# A Helical Minibinder against a DUF4351 Domain-Containing Protein

## The two chains

The target is a DUF4351 domain-containing protein from the cyanobacterium *Planktothrix agardhii*, and the binder is a 91-residue minibinder. Structures and binding effects alike are computed here; none has been measured.

Target sequence: MTQGRAEGRAEGRAEGRAEGRAEGIEIGQINLIKRQLKRQLGELNQSIEDSLSQLSSEQLSALAEAIFDFSSVGDLSSWLETNCPS

Starting design: MDELEREIERLIERIAEILEELEEMLKGYDAYELYGNYQFLRLVFRRVRRRYRRERLSRRERRRARRQLRSILRDLKRTRRRVRRYIRANQ

Structure prediction before any mutation:
Amino acid sequence: MTQGRAEGRAEGRAEGRAEGRAEGIEIGQINLIKRQLKRQLGELNQSIEDSLSQLSSEQLSALAEAIFDFSSVGDLSSWLETNCPS
Amino acid sequence: MDELEREIERLIERIAEILEELEEMLKGYDAYELYGNYQFLRLVFRRVRRRYRRERLSRRERRRARRQLRSILRDLKRTRRRVRRYIRANQ
Repeated sequence: MTQGRAEGRAEGRAEGRAEGRAEGIEIGQINLIKRQLKRQLGELNQSIEDSLSQLSSEQLSALAEAIFDFSSVGDLSSWLETNCPS
Repeated sequence: MDELEREIERLIERIAEILEELEEMLKGYDAYELYGNYQFLRLVFRRVRRRYRRERLSRRERRRARRQLRSILRDLKRTRRRVRRYIRANQ
């Protein structure tokens, strides 16, 4: 084993722990944003639920900026189409 | 200051107190999902507070802010209960 492979394994393990922490935090953020949105807007259909579960940390931060401007589920849907295409 | 504004200020103060409490309680634990709950609620609270403090809001918009702060407070209390339970289980 070369030194580069040994360093890659160590970096891989540290990267794995950082990804686990980051993913756990993201899940917690998504769970709360869904709870807040449902309370504010009512029931969300499955397509919206799926889109919310796929948001990156950057998109979640942007959504938190916009959440106060939503008056309907339609506003949320439009926001998701604009800011989370595909 | 009218009663709506007094209520909003009391909500802001209460939410800030719970956020400080949660930050301290979560130190030293790997409760990543609960920390995510806390981070999101702090983010949304700071946005509502910033908007309330810096923008000239109509009375209708202030009522909306109060509603949002109440919703944030409700979830903060739920999160605090879950954190307390987690800590008890890990002592």

## The site

The binder lies against two helical stretches of the target, one running from Arg17 to Gln40 and the other from Leu60 to Asp69, with Phe70 and Ser71 in the loop beyond. The site is mixed: a greasy strip (Leu32, Ile33, Leu60, Ala64, Ile67, Phe68), a group of arginines (Arg21, Arg35, Arg39) and an acidic corner (Glu65, Asp69).

In the starting design, helix 2 of the binder supplies most of the contacts. Tyr32, Glu33 and Tyr35 sit near the target's Arg21 to Ile27, Phe40 and Leu41 cover Leu32, and Val44 and Val48 reach Phe68. Arg47 and Arg51 pair with Glu65 and Asp69. On helix 3, Gln68 touches Phe68, while Ser71 and Asp75 meet Gln36 and Arg39.

## The arginine group and Phe68

The first mutant is Tyr32Glu/Asp75Ser. In the reference, Tyr32 rests on the target's Arg21 and Gly24, and Asp75 forms a salt bridge with Arg39, a hydrogen bond with Gln36 and contacts with Leu32 and Arg35. The mutant is predicted to bind far more weakly, and the reference stands. The binder settles in a different pose, where Glu32 has no lasting contact and Ser75 only grazes Phe68. Serine cannot replace the negative charge that faces the arginines, a plausible part of the loss, though the two substitutions are not separated.

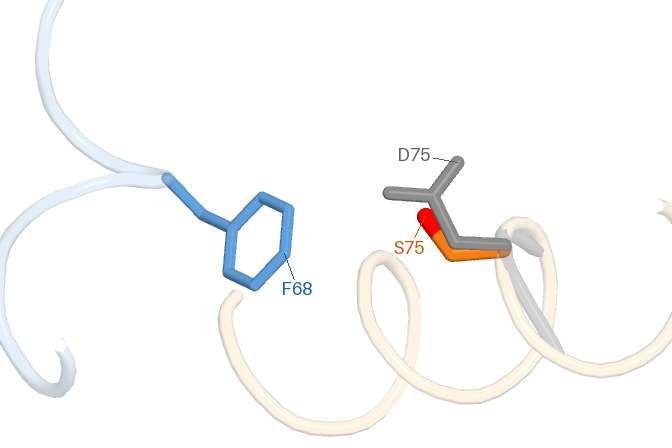
Close-up of Asp75Ser, the old binder laid onto the new pose, with the old side chain in gray, the new one in orange and the target's Phe68 in blue. In every panel, a dashed line is a polar contact in that particular model; the text goes by what most predictions agree on, which may be fewer bonds.

The second mutant, Leu41Ala/Arg47Tyr/Arg64Tyr/Gln68Asp, changes residues that touch Leu32 (Leu41), pair with Glu65 (Arg47) and meet Phe68 (Arg64 lightly, Gln68 more firmly). The modelled interface deteriorates sharply, and the reference is kept. The predicted pose is too uncertain for its contacts to be read. One possible cost is Asp68, which would put a charge against an aromatic ring, but four substitutions share the result.

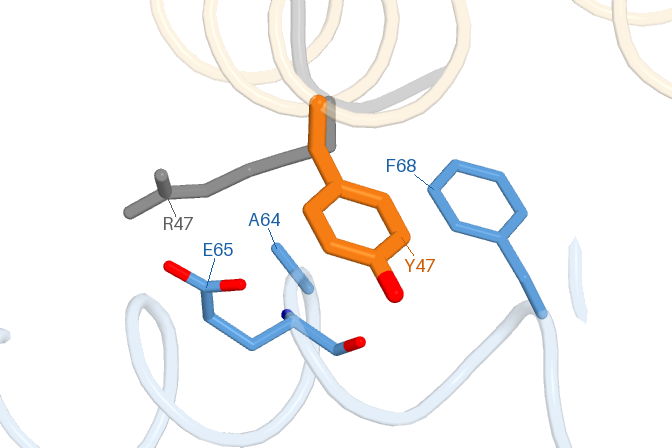
Close-up of Arg47Tyr, the variant laid onto the earlier design's pose, with the target's Ala64, Glu65 and Phe68.

## The middle of helix 2

The third mutant is Phe40Met/Val44Met. Phe40 lies over the target's Gln29, Leu32, Ile33, Gln36 and Ala64, and Val44 touches Phe68. This mutant is superior by the score and becomes the new reference. Met40 keeps Gln29, Leu32 and Ile33 and adds Leu60; Met44 extends over Leu32, Ile33, Gln36, Ile67 and Phe68. Gln68 also gains a hydrogen bond to the backbone of Phe68, and Ile72 comes to rest on that ring. Methionine is long, flexible and greasy, which probably suits this strip, although the pair was changed together.

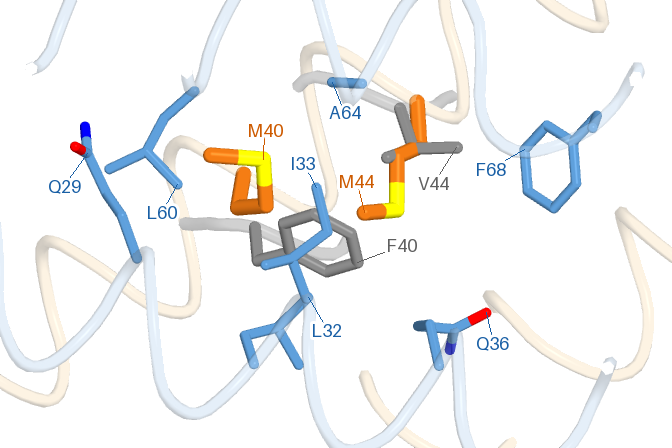
Close-up of Phe40Met and Val44Met with the target's Gln29, Leu32, Ile33, Gln36, Leu60, Ala64 and Phe68.

The fourth mutant, Glu33Gln/Met44Val/Asp75Thr/Ala89Gln, alters the Glu33 contacts with Gly24 and Ile27, the new Met44 contacts and the polar network of Asp75; Ala89 touches nothing steadily. It is predicted to bind far more weakly than the reference, which remains in place. The pose changes: Gln33 now meets Gln40, Val44 meets Ser57, Leu60 and Ser61, and Thr75 meets Glu65. Losing the negative charge at position 75 is again a likely contributor, but not an isolated one.

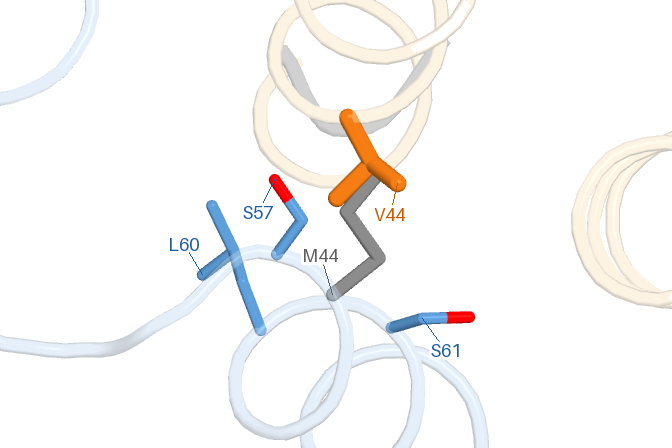
Close-up of Met44Val, the old binder laid onto the new pose, with the target's Ser57, Leu60 and Ser61.

## Helix 3 and the acidic corner

The fifth mutant is Gln68Met/Ser71Lys/Arg74Tyr/Arg78Lys. Gln68 contacts Phe68 and its backbone, Ser71 hydrogen-bonds to Gln36 and Arg39, and Arg74 and Arg78 lie close to the like-charged Arg39 and Arg35. The score is essentially level, so the reference is not replaced. Met68 reaches Gln40, Ile67 and Phe68, Lys71 retains hydrogen bonds to Gln36 and Arg39, and Tyr74 still covers Arg39. Salt bridges from Arg47 and Arg50 to Glu65 disappear, while Arg51 and Ala65 gain contact with Phe68. These exchanges may offset one another.

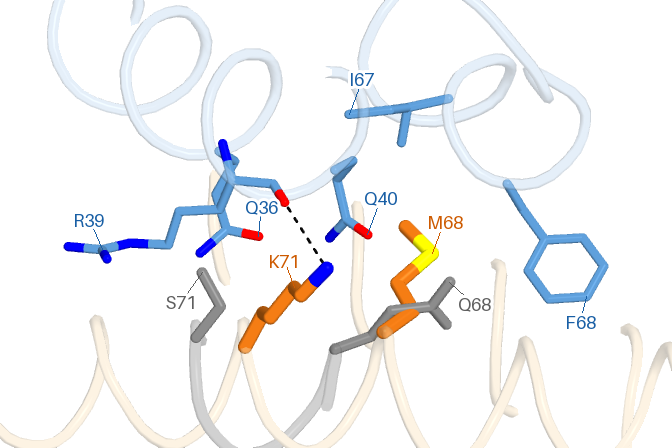
Close-up of Ser71Lys and Gln68Met with the target's Gln36, Arg39, Gln40, Ile67 and Phe68.

In the sixth mutant, Leu43Ile/Arg47Asn, the first residue lies on Ser61 and Ala64, and the second forms salt bridges with Glu65 and Asp69 plus a hydrogen bond to the backbone of Glu65. The modelled interaction is practically unchanged, and the reference carries on. Ile43 preserves the old contacts, and Asn47 keeps the backbone hydrogen bond without the salt bridges. A polar side chain thus seems able to serve at position 47 without a charge.

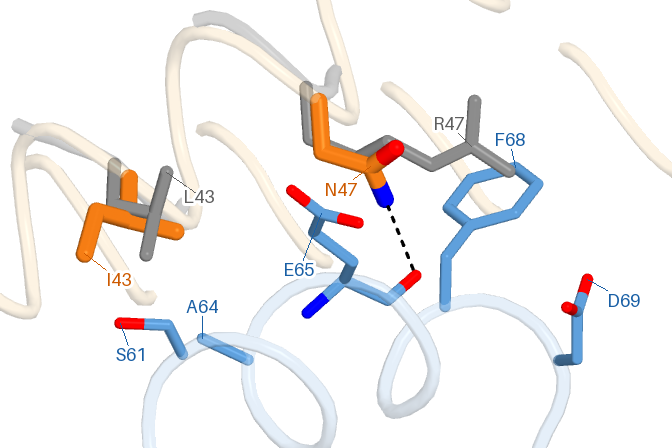
Close-up of Arg47Asn and Leu43Ile with the target's Ser61, Ala64, Glu65, Phe68 and Asp69.

## Along helix 2, with Asp75 opposite

The seventh mutant combines Tyr32Asn/Glu33Asp/Asp75Val/Arg85Gln. It changes the tyrosine on Arg21 and Gly24, the glutamate on Gly24 and Ile27, and the aspartate among the arginines; Arg85 has no steady contact. The substitutions are predicted to diminish binding severely, and the reference is retained. No trustworthy pose emerges, so new contacts cannot be described. Valine at 75 is uncharged, which fits the idea that the arginines need an acid there, but Asn32 and Asp33 may also matter.

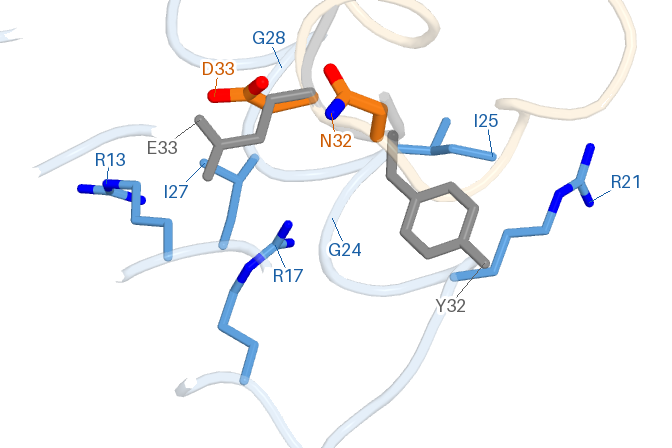
Close-up of Glu33Asp and Tyr32Asn, the variant laid onto the earlier design's pose, with the target's Arg13, Arg17, Arg21, Gly24, Ile25, Ile27 and Gly28.

The eighth mutant is Asn37Ser/Leu41Arg/Leu43Lys/Ala89Lys. Asn37 hydrogen-bonds to the backbone of Gly28, Leu41 touches Leu32, Leu43 covers Ser61 and Ala64, and Ala89 is idle. The mutant is inferior by the score, and the reference holds. Ser37 makes only faint contact; Arg41 keeps Leu32 and gains Gln36 but comes close to Arg39; Lys43 adds a hydrogen bond to Ser61. Elsewhere, the Arg51 salt bridge with Asp69 is lost. Extra positive charge near Arg39 is a reasonable suspect, not a proven cause.

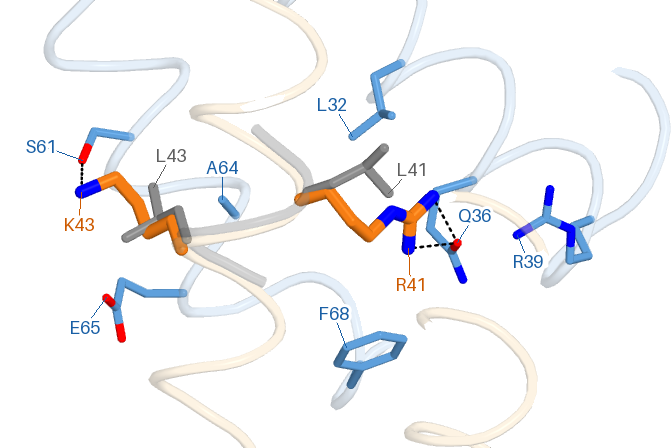
Close-up of Leu43Lys and Leu41Arg with the target's Leu32, Gln36, Arg39, Ser61, Ala64, Glu65 and Phe68.

The ninth mutant, Leu43Phe/Gln68Ile, returns to the residue over Ser61 and Ala64 and to the glutamine at Phe68. Its predicted binding matches that of the reference, which is left as it is. Phe43 touches the same two residues, and Ile68 stays on Phe68 but gives up the hydrogen bond to its backbone. Greasy contact may compensate for that lost polar one.

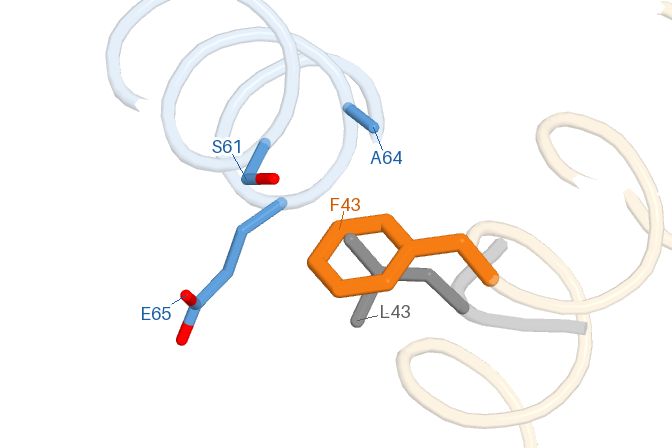
Close-up of Leu43Phe with the target's Ser61, Ala64 and Glu65.

The tenth mutant is Glu33Asn/Asn37Trp/Met44Val/Asp75Tyr. The old residues touch Gly24 and Ile27 (Glu33), the backbone of Gly28 (Asn37), the greasy strip (Met44), and Gln36 and the arginines (Asp75). The modelled interface deteriorates greatly, and the reference survives. The pose is again too unsure to interpret. Tyrosine at 75 lacks the acid's charge, and tryptophan at 37 is much bulkier than asparagine; either could contribute.

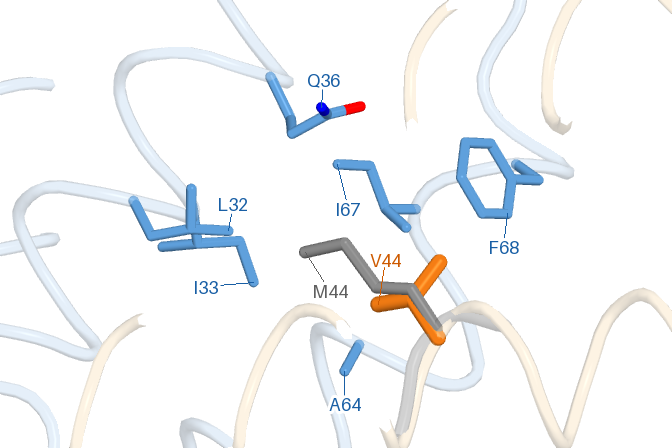
Close-up of Met44Val, the variant laid onto the earlier design's pose, with the target's Leu32, Ile33, Gln36, Ala64, Ile67 and Phe68.

## The Ile25 edge

The eleventh mutant, Glu33Ala/Arg85Met, trims the glutamate beside Gly24 and Ile27 and changes an arginine that has no steady contact. The score barely moves, and the reference stays. Ala33 only brushes Gly24 and Gly28, while Tyr32 gains contact with Ile25. The glutamate's charge therefore appears dispensable in this setting.

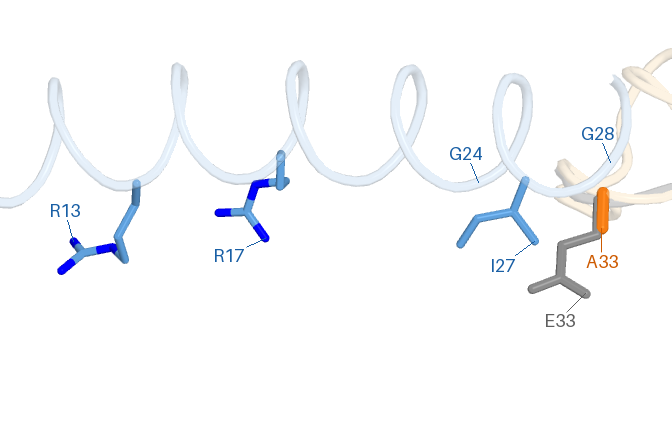
Close-up of Glu33Ala with the target's Arg13, Arg17, Gly24, Ile27 and Gly28.

The twelfth mutant is Tyr35Lys/Gln39Phe. Tyr35 lies on Ile25, and Gln39 hydrogen-bonds to Gln29. The pair is predicted to leave binding much as it was, and the reference is unchanged. Lys35 loses its contact, but Phe39 and Tyr32 both now touch Ile25. One greasy contact seems to stand in for another at this edge.

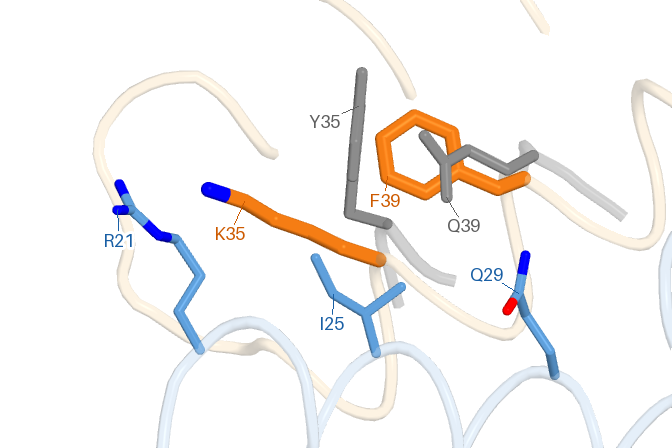
Close-up of Gln39Phe and Tyr35Lys with the target's Arg21, Ile25 and Gln29.

## The surface around Phe68

The thirteenth mutant is Leu43Ile/Arg47Asn/Val48Ile/Gln68Met. Leu43 covers Ser61 and Ala64, Arg47 engages Glu65 and Asp69, and Val48 and Gln68 both touch Phe68. The modelled interface improves, and this mutant becomes the new reference. Ile43 and Ile48 keep their predecessors' contacts, Asn47 keeps Glu65, and Met68 spans Ile67 and Phe68; Arg51, Arg64 and Ala65 also close in on Phe68. Since the first two substitutions alone made no difference, the gain seems to depend on adding Ile48, Met68 or both, perhaps through their greater greasy surface.

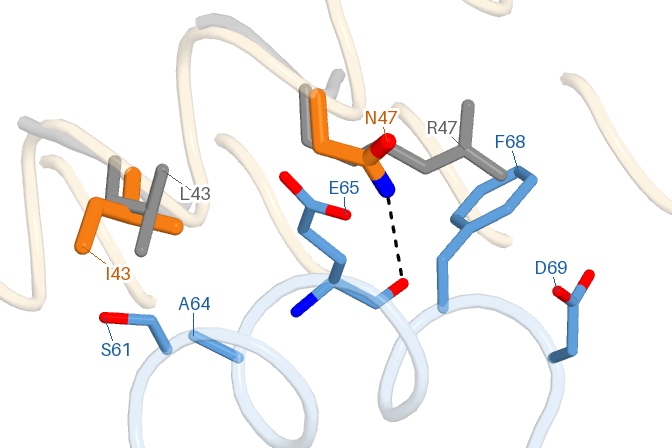
Close-up of Leu43Ile and Arg47Asn with the target's Ser61, Ala64, Glu65, Phe68 and Asp69.

The fourteenth mutant, Tyr32Phe/Met44Gly/Ser71Thr/Arg74Lys, affects the tyrosine on Gly20, Arg21 and Gly24, the methionine on Gln36, Ala64 and Ile67, the serine bonded to Gln36 and Arg39, and the arginine over Arg39. It is predicted to bind more weakly, and the reference remains. Phe32 keeps Arg21 and Gly24, Gly44 scarcely meets Ala64, Thr71 touches Arg39 without the hydrogen bonds, and Lys74 is little changed. Asp75 also loses its links to Arg35 and Gln36. Glycine's missing side chain is one likely cost among four changes.

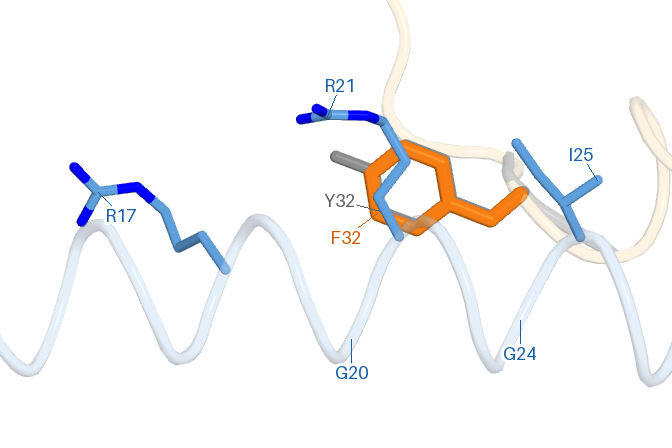
Close-up of Tyr32Phe with the target's Arg17, Gly20, Arg21, Gly24 and Ile25.

## Positions 37, 40 and 47

In the fifteenth mutant, Asn37Phe/Met40Arg, Asn37 starts with its hydrogen bond to the backbone of Gly28 and contact with Leu32, and Met40 lies on Gln29, Leu32 and Leu60. The modelled interaction becomes far weaker, and the reference is kept. The pose shifts. Phe37 touches Gly28 and Leu32, and Arg40 gains hydrogen bonds to Gln29, Ser57 and Ser61 while staying on Leu32 and Leu60. These contacts do not explain the drop; a charge placed in a greasy strip may carry a cost they do not show.

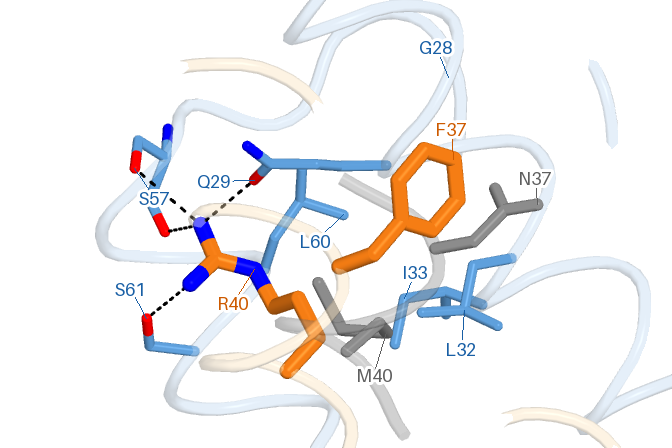
Close-up of Met40Arg and Asn37Phe with the target's Gly28, Gln29, Leu32, Ile33, Ser57, Leu60 and Ser61.

The sixteenth mutant is Asn37Gln/Asn47Arg. Asn37 has the contacts just described, and Asn47 hydrogen-bonds to the backbone of Glu65. The result is a near tie, and the reference is not displaced. Gln37 still touches Gly28 and Leu32 but loses the hydrogen bond; Arg47 keeps its predecessor's contacts without regaining a salt bridge. Both positions appear to accept more than one polar side chain.

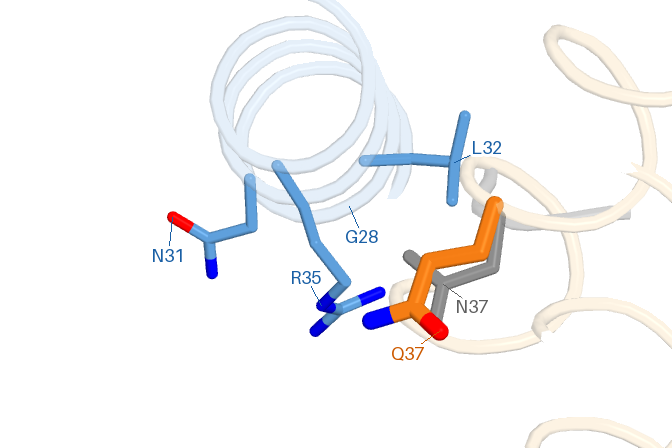
Close-up of Asn37Gln with the target's Gly28, Asn31, Leu32 and Arg35.

## The resulting design

The best design overall is the thirteenth mutant, which carries Phe40Met/Leu43Ile/Val44Met/Arg47Asn/Val48Ile/Gln68Met relative to the start. It is predicted to bind far more tightly than the starting design, with a confident modelled interface.

Final design: MDELEREIERLIERIAEILEELEEMLKGYDAYELYGNYQMLRIMFRNIRRRYRRERLSRRERRRARRMLRSILRDLKRTRRRVRRYIRANQ

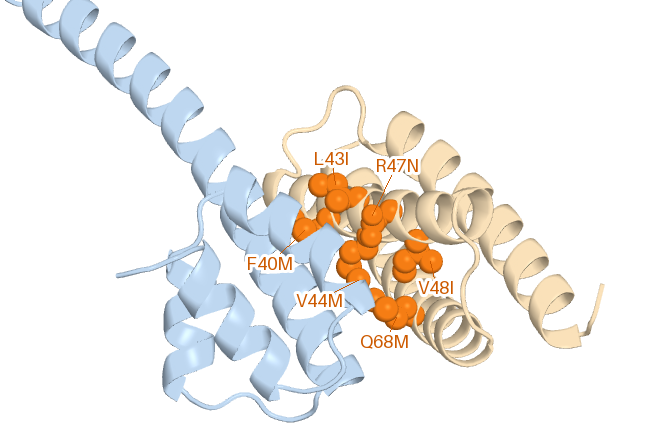
The whole final complex, with the target in pale blue, the binder in pale orange and the side chains that differ from the start as orange spheres.

## What this target wants from a binder

The predictions favor a greasy ridge on helix 2. Positions 40 and 44 do best with methionine, position 43 accepts leucine, isoleucine or phenylalanine, and position 48 suits isoleucine. Leucine at 41 is best left alone, since both mutants that change it score lower. On helix 3, methionine at 68 complements Ile67 and Phe68. Charge at 40, 41, 43 or 68 appears only in weaker mutants, always alongside other changes.

Among the arginines, the predictions favor keeping Asp75: every mutant without it falls far behind, though never as a single substitution. Ser71 is a sound partner for Gln36 and Arg39, and lysine may also serve. Position 47 needs only a polar side chain that reaches Glu65, and position 37 a modest polar one, as the mutants with large aromatics there fare badly. Tyr32 is worth keeping, with the same caution about combined changes. Positions 33, 35 and 39 look more forgiving, provided that the acid at 75 and the greasy ridge remain.